L-rhamnose mutarotase is a bacterial enzyme that interconverts the alpha and beta forms of the sugar L-rhamnose. The site considered here spans helices, strands and loops, with a mix of hydrophobic, polar and charged side chains.

The target sequence: MKRIAEIIRVKKDRLSEYVKLHNNIPDEVLVEIKKANISNYSIFLDKETLFAYFEYTGDDFERDMSRMAKSEIIKIWWRKTDLCQEPFLDRDQGDWWKKLEQVFLWSK

The starting binder, a nanobody of 116 residues: EVKLVESGGGLVQPGGSLRLSCAASGSIEDLAQIGWYRQTPGKQRDLVADITGDGSTNYGDSVKGRFTISRDNTKNTVYLQMNSLKPEDTAVYYCYGPGQFGLSYWGQGTQVTVSS

Computed backbone of the complex, before any changes:
């Protein structure tokens, strides 16, 4: 299992649009996320910063993400959400969201 | 599947100009951002410029004022106009589009050489 935490900014004039999109997320998008072995996916907002957390339970992360990225439903969804977002300048090269380092884990 | 193909690299004298092109096989409107990185041997790839779907641009500090990025959605192409070129601009220039979940799309690169 991989635990992934990431941050990105939301544009000030698109914050309400971003929240509304996620209040009305299509079921087909959720099906594709589940097929990619992603679970416990949540997004938090503080001011203009979005914090996402999800867990990956598959055996080949790159393969599963590549398959999801070919979905037309996912491409349409990402186009809408990407337009609302503003990436951090200090993110890893080629990434849209900035990855965070896990500094503590307690699992019972 | 998006493929990115660069063109327009070559040799140029200091003070000269080049225009790089990046053609995409899919619609560039499907990419939230598309842009250019450059790499010299032994160094990490550095951001040169990028442009978003809404036309917002961002430039690396060393090229600001000299380079201009633009997009033509009808030709499915992004351009990098490079003016006032310096020897330190010598690098392999890569077209890129960032992706979700650690995915990214990179071209194979085009060499730009600025020789005195």
């Amino acid at each position: 299992m991989k635990r992934i935490a990431e941050i990105i900014r939301v544009k000030k004039d698109r914050l309400s649009e971003y929240v509304k999109l996620h209040n009305n997320i299509p079921d087909e998008v959720l099906v594709e996320i589940k097929k990619a072995n992603i679970s416990n996916y949540s997004i938090f907002l503080d001011k203009e910063t979005l914090f996402a957390y999800f867990e990956y339970t598959g055996d080949d992360f790159e393969r599963d993400m590549s398959r999801m990225a070919k979905s037309e439903i996912i491409k349409i969804w990402w186009r809408k959400t990407d337009l609302c977002q503003e990436p951090f300048l200090d993110r890893d090269q080629g990434d849209w969201w900035k990855k965070l380092e896990q500094v503590f884990l307690w699992s019972k | 599947e998006v493929k990115l193909v660069e063109s327009g690299g070559g040799l140029v004298q200091p003070g000269g100009s080049l225009r790089l092109s990046c053609a995409a096989s899919g619609s560039i409107e499907d990419l939230a951002q598309i842009g250019w990185y450059r790499q010299t041997p032994g160094k990490q790839r550095d951001l040169v410029a990028d442009i978003t779907g809404d036309g917002s641009t961002n430039y690396g500090d060393s090229v600001k004022g000299r380079f201009t990025i633009s997009r033509d959605n009808t030709k499915n192409t992004v351009y990098l106009q490079m003016n006032s070129l310096k020897p330190e601009d010598t690098a392999v220039y890569y077209c890129y589009g960032p992706g979700q979940f650690g995915l990214s799309y990179w071209g194979q690169g085009t060499q730009v050489t600025v020789s005195s």

Nothing here has been tested at the bench: structures and outcomes alike are computed. Residues are numbered sequentially along each chain, without an antibody numbering scheme. Every mutation is in the nanobody, mainly in its binding loops CDR1, CDR2 and CDR3. Each candidate is built on and compared with the incumbent, the best design so far. That is initially the starting nanobody, which the model cannot place on the target with confidence.

Problem: What does Glu29Gln/Tyr105Leu do, with one mutation in CDR1 and one in CDR3?

Solution: Predicted binding is weaker. The pair removes a negative charge and an aromatic ring, but neither design has a trustworthy placement, so contacts cannot explain the drop.

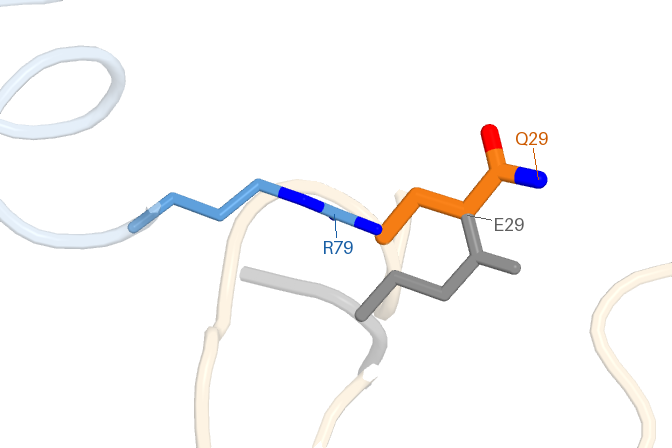
Glu29Gln near the target's Arg79, with the old side chain in gray, the new one in orange and target residues in blue. Throughout, dashed lines are the polar contacts of just the one model drawn; the discussion ignores those that don't recur across predictions.

Problem: How does Ala32Glu/Tyr96Leu/Pro98Glu/Phe101Val fare, with most of its changes in CDR3?

Solution: It ranks lower. Acidic side chains arrive and aromatic rings leave, yet the binding mode stays unresolved, and no single mutation can be blamed.

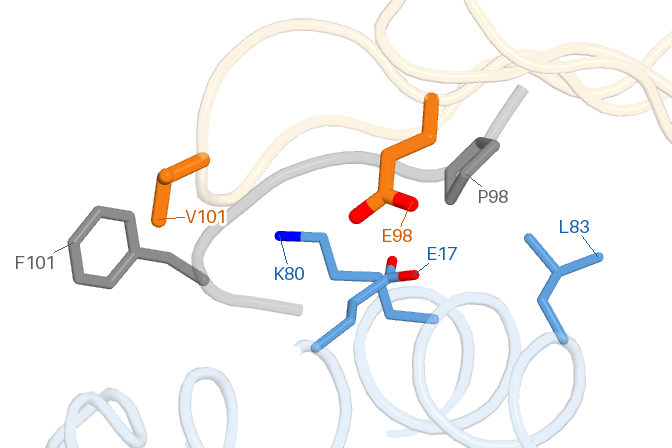
Phe101Val and Pro98Glu with the target's Glu17, Lys80 and Leu83, the old binder superimposed on the new pose.

Problem: What about Asp30Asn/Asn58Lys/Gly99Glu/Tyr105Phe, which touches all three loops?

Solution: This is a poorer predicted binder. It redistributes charge and removes a hydroxyl group without producing a dependable interface to interpret.

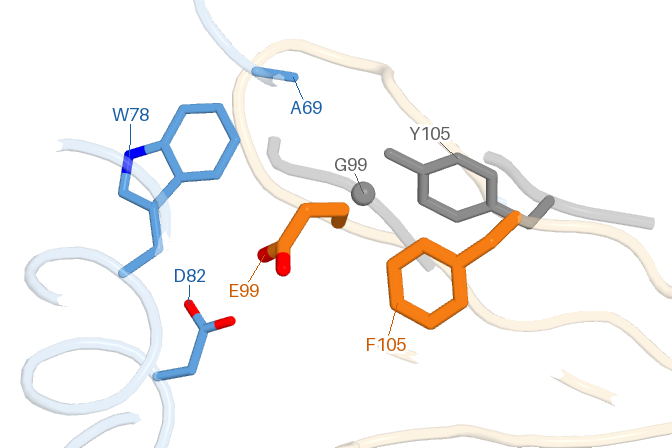
Gly99Glu and Tyr105Phe with the target's Ala69, Trp78 and Asp82.

Problem: What happens when both CDR3 tyrosines change, in Tyr96Phe/Tyr105Gly?

Solution: The pair is expected to hurt. One tyrosine loses its hydroxyl and the other its whole side chain. With the pose still uncertain, the cause is unclear.

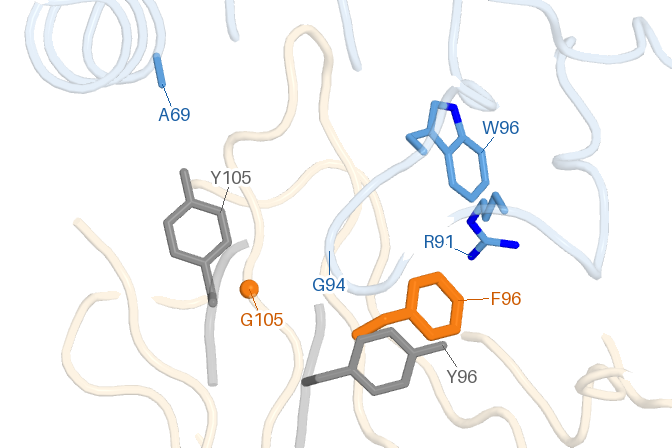
Tyr96Phe and Tyr105Gly with the target's Ala69, Arg91, Gly94 and Trp96.

Problem: What is the effect of Ser56Arg alone, in CDR2?

Solution: It is predicted to diminish binding. Arginine brings length and positive charge, but the model settles on no reliable arrangement in which to judge either. The starting nanobody remains the incumbent.

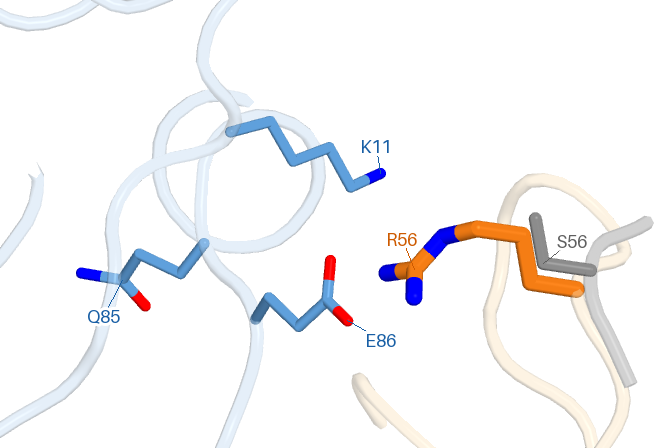
Ser56Arg with the target's Lys11, Gln85 and Glu86.

Problem: How does Asn58Met/Ser104Gln, in CDR2 and CDR3, compare?

Solution: Predicted binding is far stronger, and a well-defined pose appears. The binder's Met58 rests against the target's Leu89, a natural hydrophobic pairing. Its Gln104 lies along the target's Gly94 and hydrogen bonds to Asp95 and the backbone of Gln93. Both longer side chains plausibly help anchor the nanobody to these loop residues, though the credit cannot be divided. This candidate becomes the incumbent.

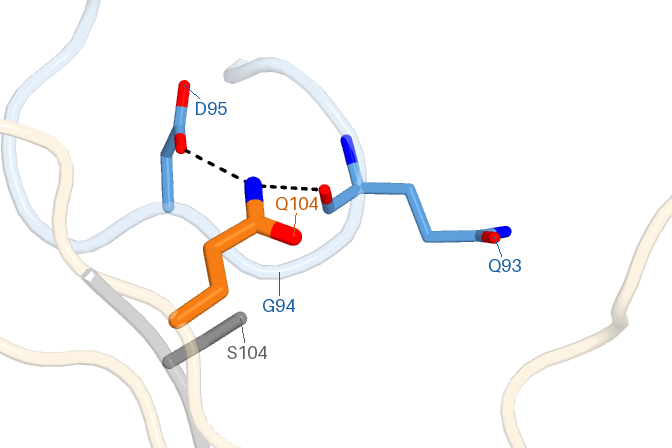
Ser104Gln with the target's Gln93, Gly94 and Asp95.

Problem: What does Leu31Phe/Ala32Arg/Gly99Pro/Phe101Leu do to CDR1 and CDR3?

Solution: It ranks far lower, and the pose becomes unreliable. In the incumbent, Leu31 grazes the target's Asp82, Ala32 sits against Asp82 and Trp96, and Gly99 brushes Trp96. The binder's Phe101 nestles among the target's Ile38, Tyr41, Phe54, Met65, Met68 and Trp78, a hydrophobic pocket. Crowding at the first three positions or underfilling that pocket could each contribute.

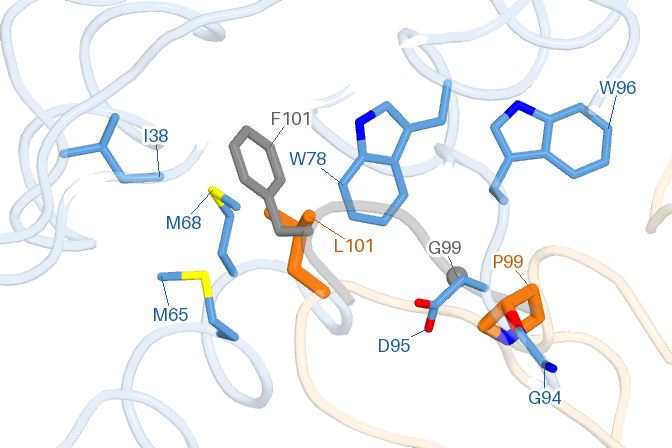
Phe101Leu and Gly99Pro with the target's Ile38, Met65, Met68, Trp78, Gly94, Asp95 and Trp96.

Problem: How do the neighboring CDR3 mutations Gln100Arg/Phe101Leu fare?

Solution: The candidate is a much poorer predicted binder. Gln100 lies against the target's Trp78 and hydrogen bonds to Asp82, Gln85 and Trp97. Arginine keeps the Trp78 and Gln85 interactions, forms a salt bridge with Asp82 and leans on Trp96 and Trp97, but loses the hydrogen bond to Trp97. Next door, Leu101 no longer reaches the target's Ile38 or Tyr41. Either mutation could be responsible, and the new salt bridge does not rescue the pair.

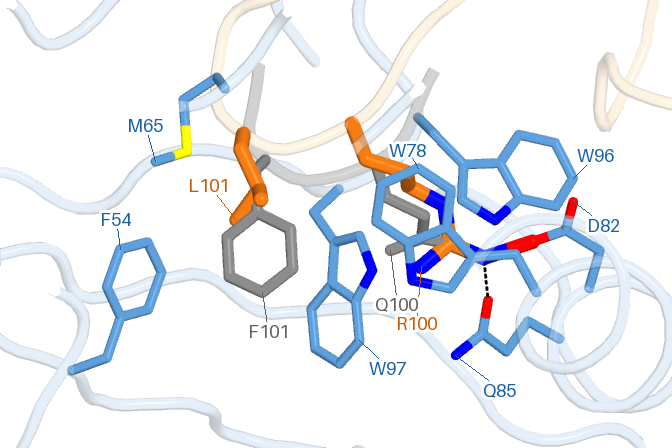
Phe101Leu and Gln100Arg with the target's Phe54, Met65, Trp78, Asp82, Gln85, Trp96 and Trp97.

Problem: What follows from Glu29Leu alone, in CDR1?

Solution: Predicted binding is much weaker, and the model loses confidence in the placement. The binder's Glu29 only skims the target's Arg79. Removing a negative charge near that arginine might matter in this design, but so light a contact hardly explains so large a drop.

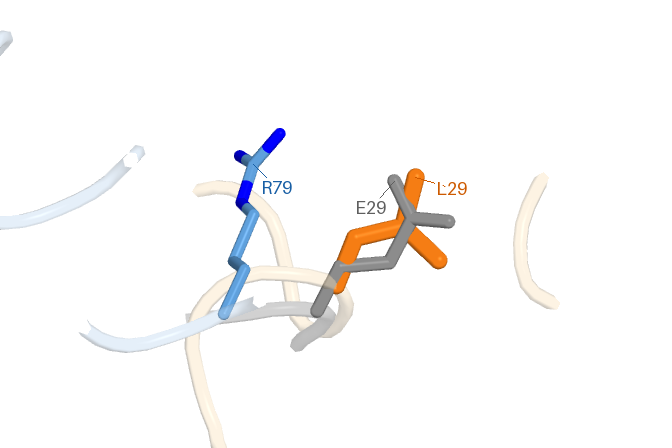
Glu29Leu beside the target's Arg79, the variant superimposed on the earlier design's pose.

Problem: What does Ala32Ser/Phe101Val do?

Solution: It is expected to hurt badly, and leaves no dependable pose. Serine adds a hydroxyl where alanine meets the target's Asp82 and Trp96, while valine offers the hydrophobic pocket much less surface than phenylalanine. An underfilled pocket is a reasonable suspect, although this pair does not isolate it.

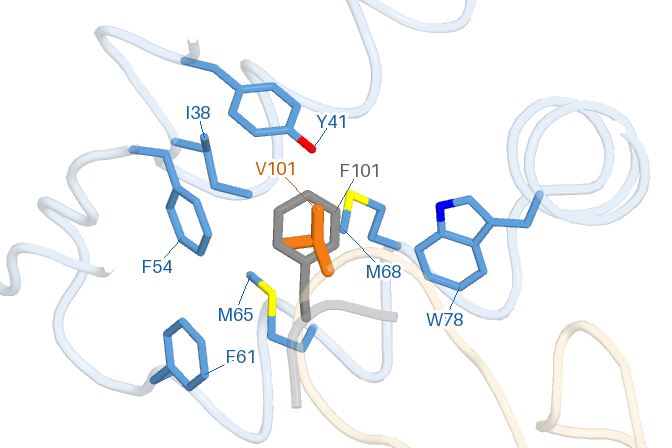
Phe101Val with the target's Ile38, Tyr41, Phe54, Phe61, Met65, Met68 and Trp78.

Problem: What is the effect of Gln33Ala, in CDR1?

Solution: It is predicted to boost binding. Gln33 hydrogen bonds to the target's Arg91 and presses against Trp96, whereas alanine merely brushes Trp96. The gains come elsewhere: the binder's Asp50 forms a salt bridge with Arg91, its framework Tyr37 hydrogen bonds to the backbone of Gly94, and its Leu103 meets Trp78. The smaller side chain seems to let the surfaces settle together and free Arg91 for a charged partner. Ala33 joins Met58 and Gln104 in the new incumbent.

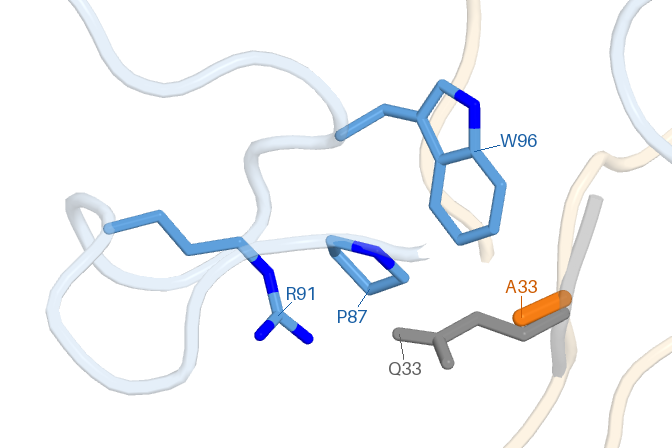
Gln33Ala with the target's Pro87, Arg91 and Trp96.

Problem: How does Phe101Ile fare on its own?

Solution: It ranks lower. Isoleucine still touches the target's Phe54, Met65 and Trp78, but loses Ile38, Tyr41 and Met68. Hydrophobicity alone appears insufficient: the pocket seems to suit a broad aromatic ring, which also fits the earlier candidates carrying leucine or valine here.

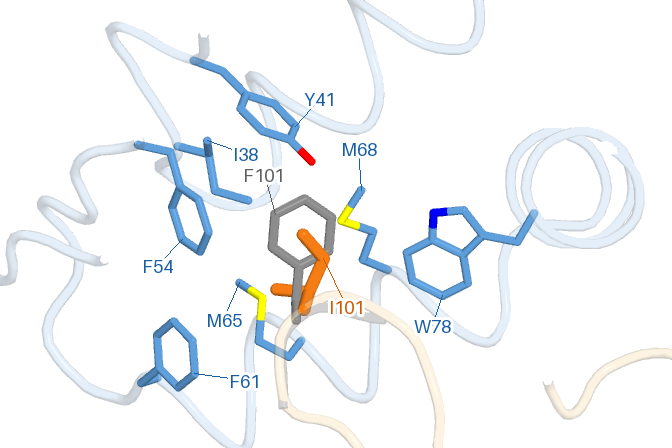
Phe101Ile with the target's Ile38, Tyr41, Phe54, Phe61, Met65, Met68 and Trp78.

Problem: What happens with Leu31Asp, in CDR1?

Solution: Predicted binding is far weaker, with no reliable placement. Leu31 makes only glancing contact with the target's Asp82. An aspartate here might repel that acid, or the leucine may support the shape of its own loop. The contacts cannot settle which.

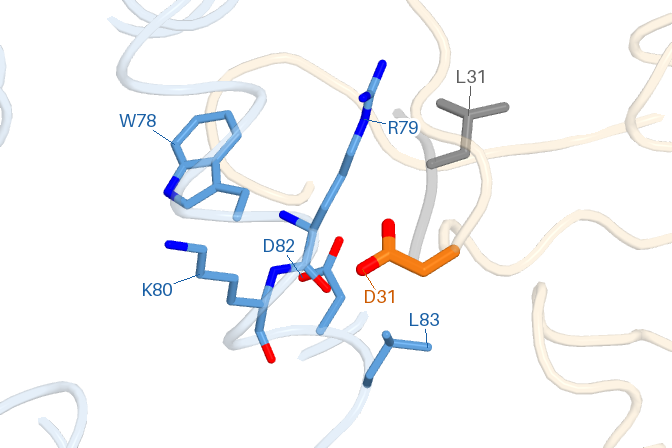
Leu31Asp with the target's Trp78, Arg79, Lys80, Asp82 and Leu83, the variant superimposed on the earlier design's pose.

Problem: How does Ala32Met/Pro98Tyr compare?

Solution: It is a far poorer predicted binder, and its pose is uncertain. Ala32 fits against the target's Asp82 and Trp96, and Pro98 against Asp95 and Trp96. Both replacements are much larger, so crowding around that tryptophan is plausible, from either mutation or both.

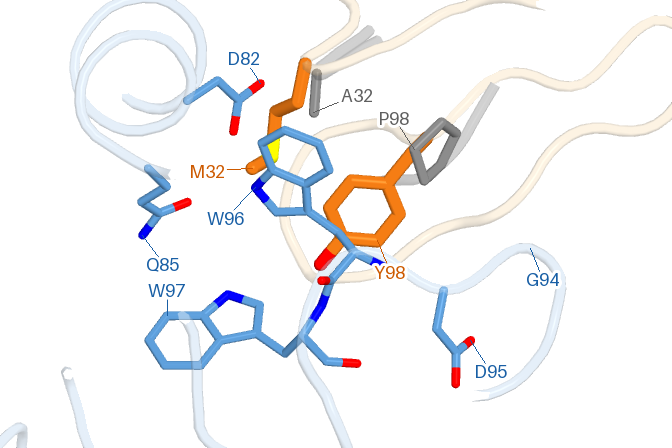
Pro98Tyr and Ala32Met with the target's Asp82, Gln85, Gly94, Asp95, Trp96 and Trp97, the variant superimposed on the earlier design's pose.

Problem: What does Ala32Val do by itself?

Solution: It is predicted to diminish binding sharply. Valine keeps alanine's contacts with the target's Asp82 and Trp96, but the binder's Leu103 loses touch with Trp78. The branched side chain may wedge the surfaces apart. Every replacement tried at position 32 is larger than alanine and appears in a lower-ranked candidate, consistent with a tight space.

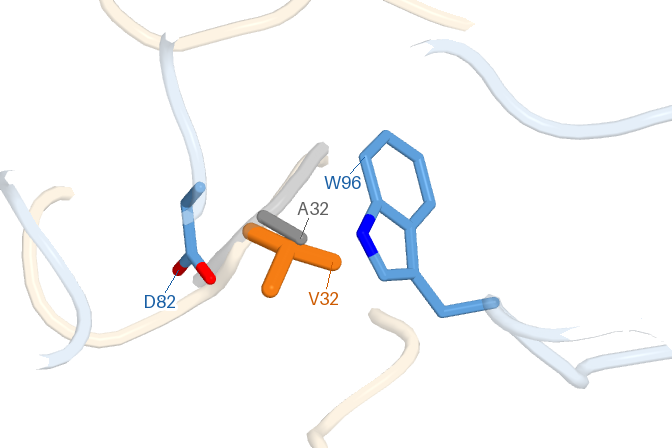
Ala32Val with the target's Asp82 and Trp96.

Problem: What about Gln104Asn, which keeps the amide and shortens the side chain by one carbon?

Solution: It ranks much lower. Asparagine stays against the target's Gly94 but loses the hydrogen bonds to Asp95 and the Gln93 backbone. The binder's Tyr37 also loses its bond to Gly94, its Gln100 the bond to Gln85, and its Pro98 the contact with Asp95. A new backbone hydrogen bond from the binder's Glu29 to the target's Arg79 does not compensate. Glutamine's reach appears to keep this whole region aligned.

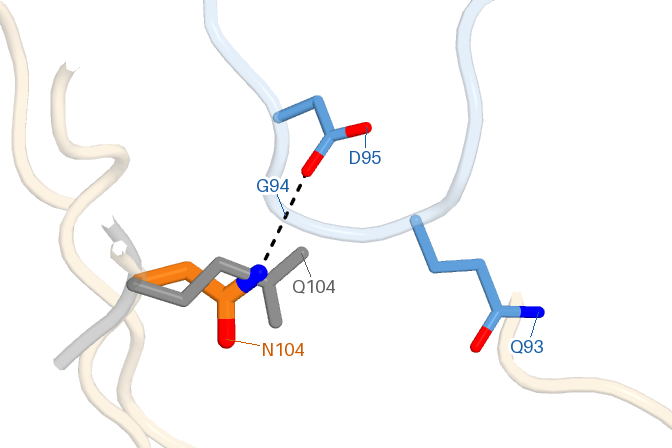
Gln104Asn with the target's Gln93, Gly94 and Asp95.

Problem: What is the effect of Tyr96Val, at the base of CDR3?

Solution: The mutation is expected to hurt considerably, and the placement becomes doubtful. The binder's Tyr96 lies against the target's Gly94, where the absence of a side chain lets a ring approach the backbone closely. Valine probably cannot cover that surface, and may also support CDR3 less well.

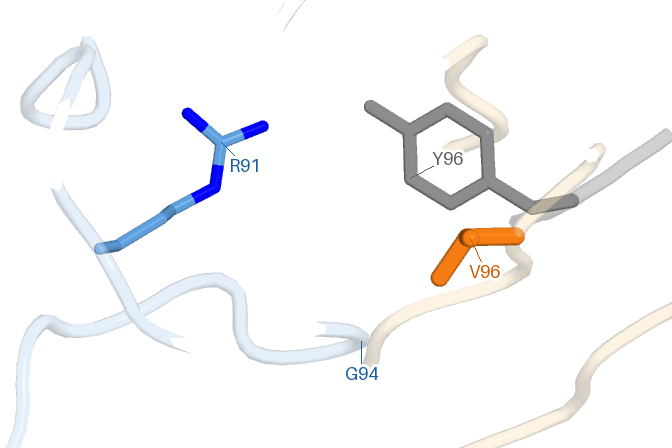
Tyr96Val with the target's Arg91 and Gly94.

Problem: How does Ser27Arg/Gly53Ala, in CDR1 and CDR2, fare?

Solution: Predicted binding is about the same. Ser27 only grazes the target's Arg79. Arginine gains a salt bridge with the target's Glu72 but brings its positive charge close to Arg79, and these effects may cancel. Ala53, like the glycine before it, just brushes the target's Leu83. The incumbent stays.

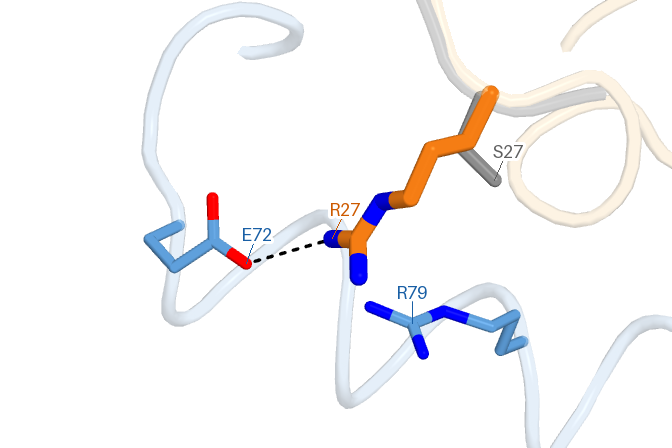
Ser27Arg with the target's Glu72 and Arg79.

Problem: What does Glu29Leu/Ser56Arg/Pro98Ala/Gly99Ala do across the three loops?

Solution: It is a better predicted binder and becomes the incumbent. Ser56 barely reaches the target's Lys11, whereas Arg56 forms a salt bridge with Glu86. Ala98 trades proline's closer fit against the target's Asp95 and Trp96 for light contact with these and Gly94. Ala99 brushes the target's Trp78 as well as Trp96, and the binder's Ala33 and Thr52 now rest firmly against Trp96. Leu29 only skims the target's Arg79, which Glu29 lies against in the previous incumbent.

The salt bridge and the rearrangement around the tryptophan are plausible contributors, but neither is isolated. Glu29Leu and Ser56Arg each rank lower alone in earlier backgrounds, so their effects may depend on context or be outweighed here.

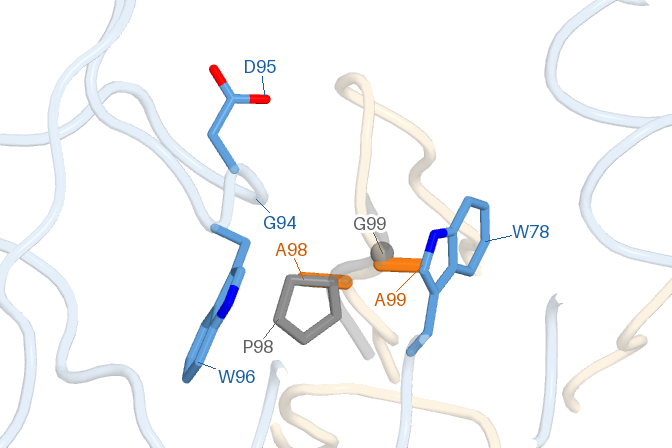
Pro98Ala and Gly99Ala with the target's Trp78, Gly94, Asp95 and Trp96.

That candidate is the best overall. It carries Glu29Leu/Gln33Ala/Ser56Arg/Asn58Met/Pro98Ala/Gly99Ala/Ser104Gln, ranks far above the start and has a confidently modelled interface.

The final sequence: EVKLVESGGGLVQPGGSLRLSCAASGSILDLAAIGWYRQTPGKQRDLVADITGDGRTMYGDSVKGRFTISRDNTKNTVYLQMNSLKPEDTAVYYCYGAAQFGLQYWGQGTQVTVSS

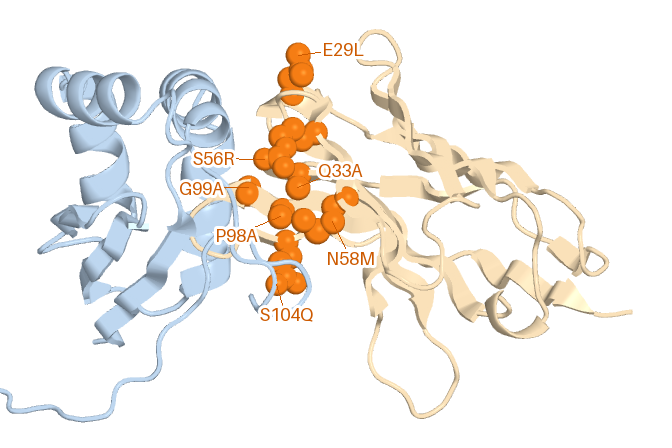
The final complex, with the target in pale blue, the binder in pale orange and side chains that differ from the start as orange spheres.

For this target, the predictions favor a CDR3 that combines an aromatic anchor with well-placed amides. The binder's Phe101 fills the hydrophobic pocket, with Leu103 alongside on the target's Met65, Ser66 and Trp78. Its Gln100 hydrogen bonds to the target's Asp82, Gln85 and Trp97. Its Gln104 spans the target's Gln93 to Asp95, a loop also held by the binder's Tyr96 and framework residues Tyr37, Arg45 and Trp106.

Around the target's Trp96, the predictions favor small side chains, especially alanine at binder positions 32 and 33. Further out, the binder's Met58 covers the target's Leu89, and complementary charges line the rim: the binder's Asp30 with the target's Lys75 and Arg79, Asp50 with Arg91, Asp54 with Lys11, and Arg56 with Glu86. These rim pairings appear in the model, but their individual worth is not established.

The predictions argue against a smaller aliphatic residue at binder position 96 or 101, a shorter amide at 104, extra bulk at 32 and aspartate at 31. They also suggest judging each new salt bridge by what comes with it, such as a nearby like charge or lost packing next door.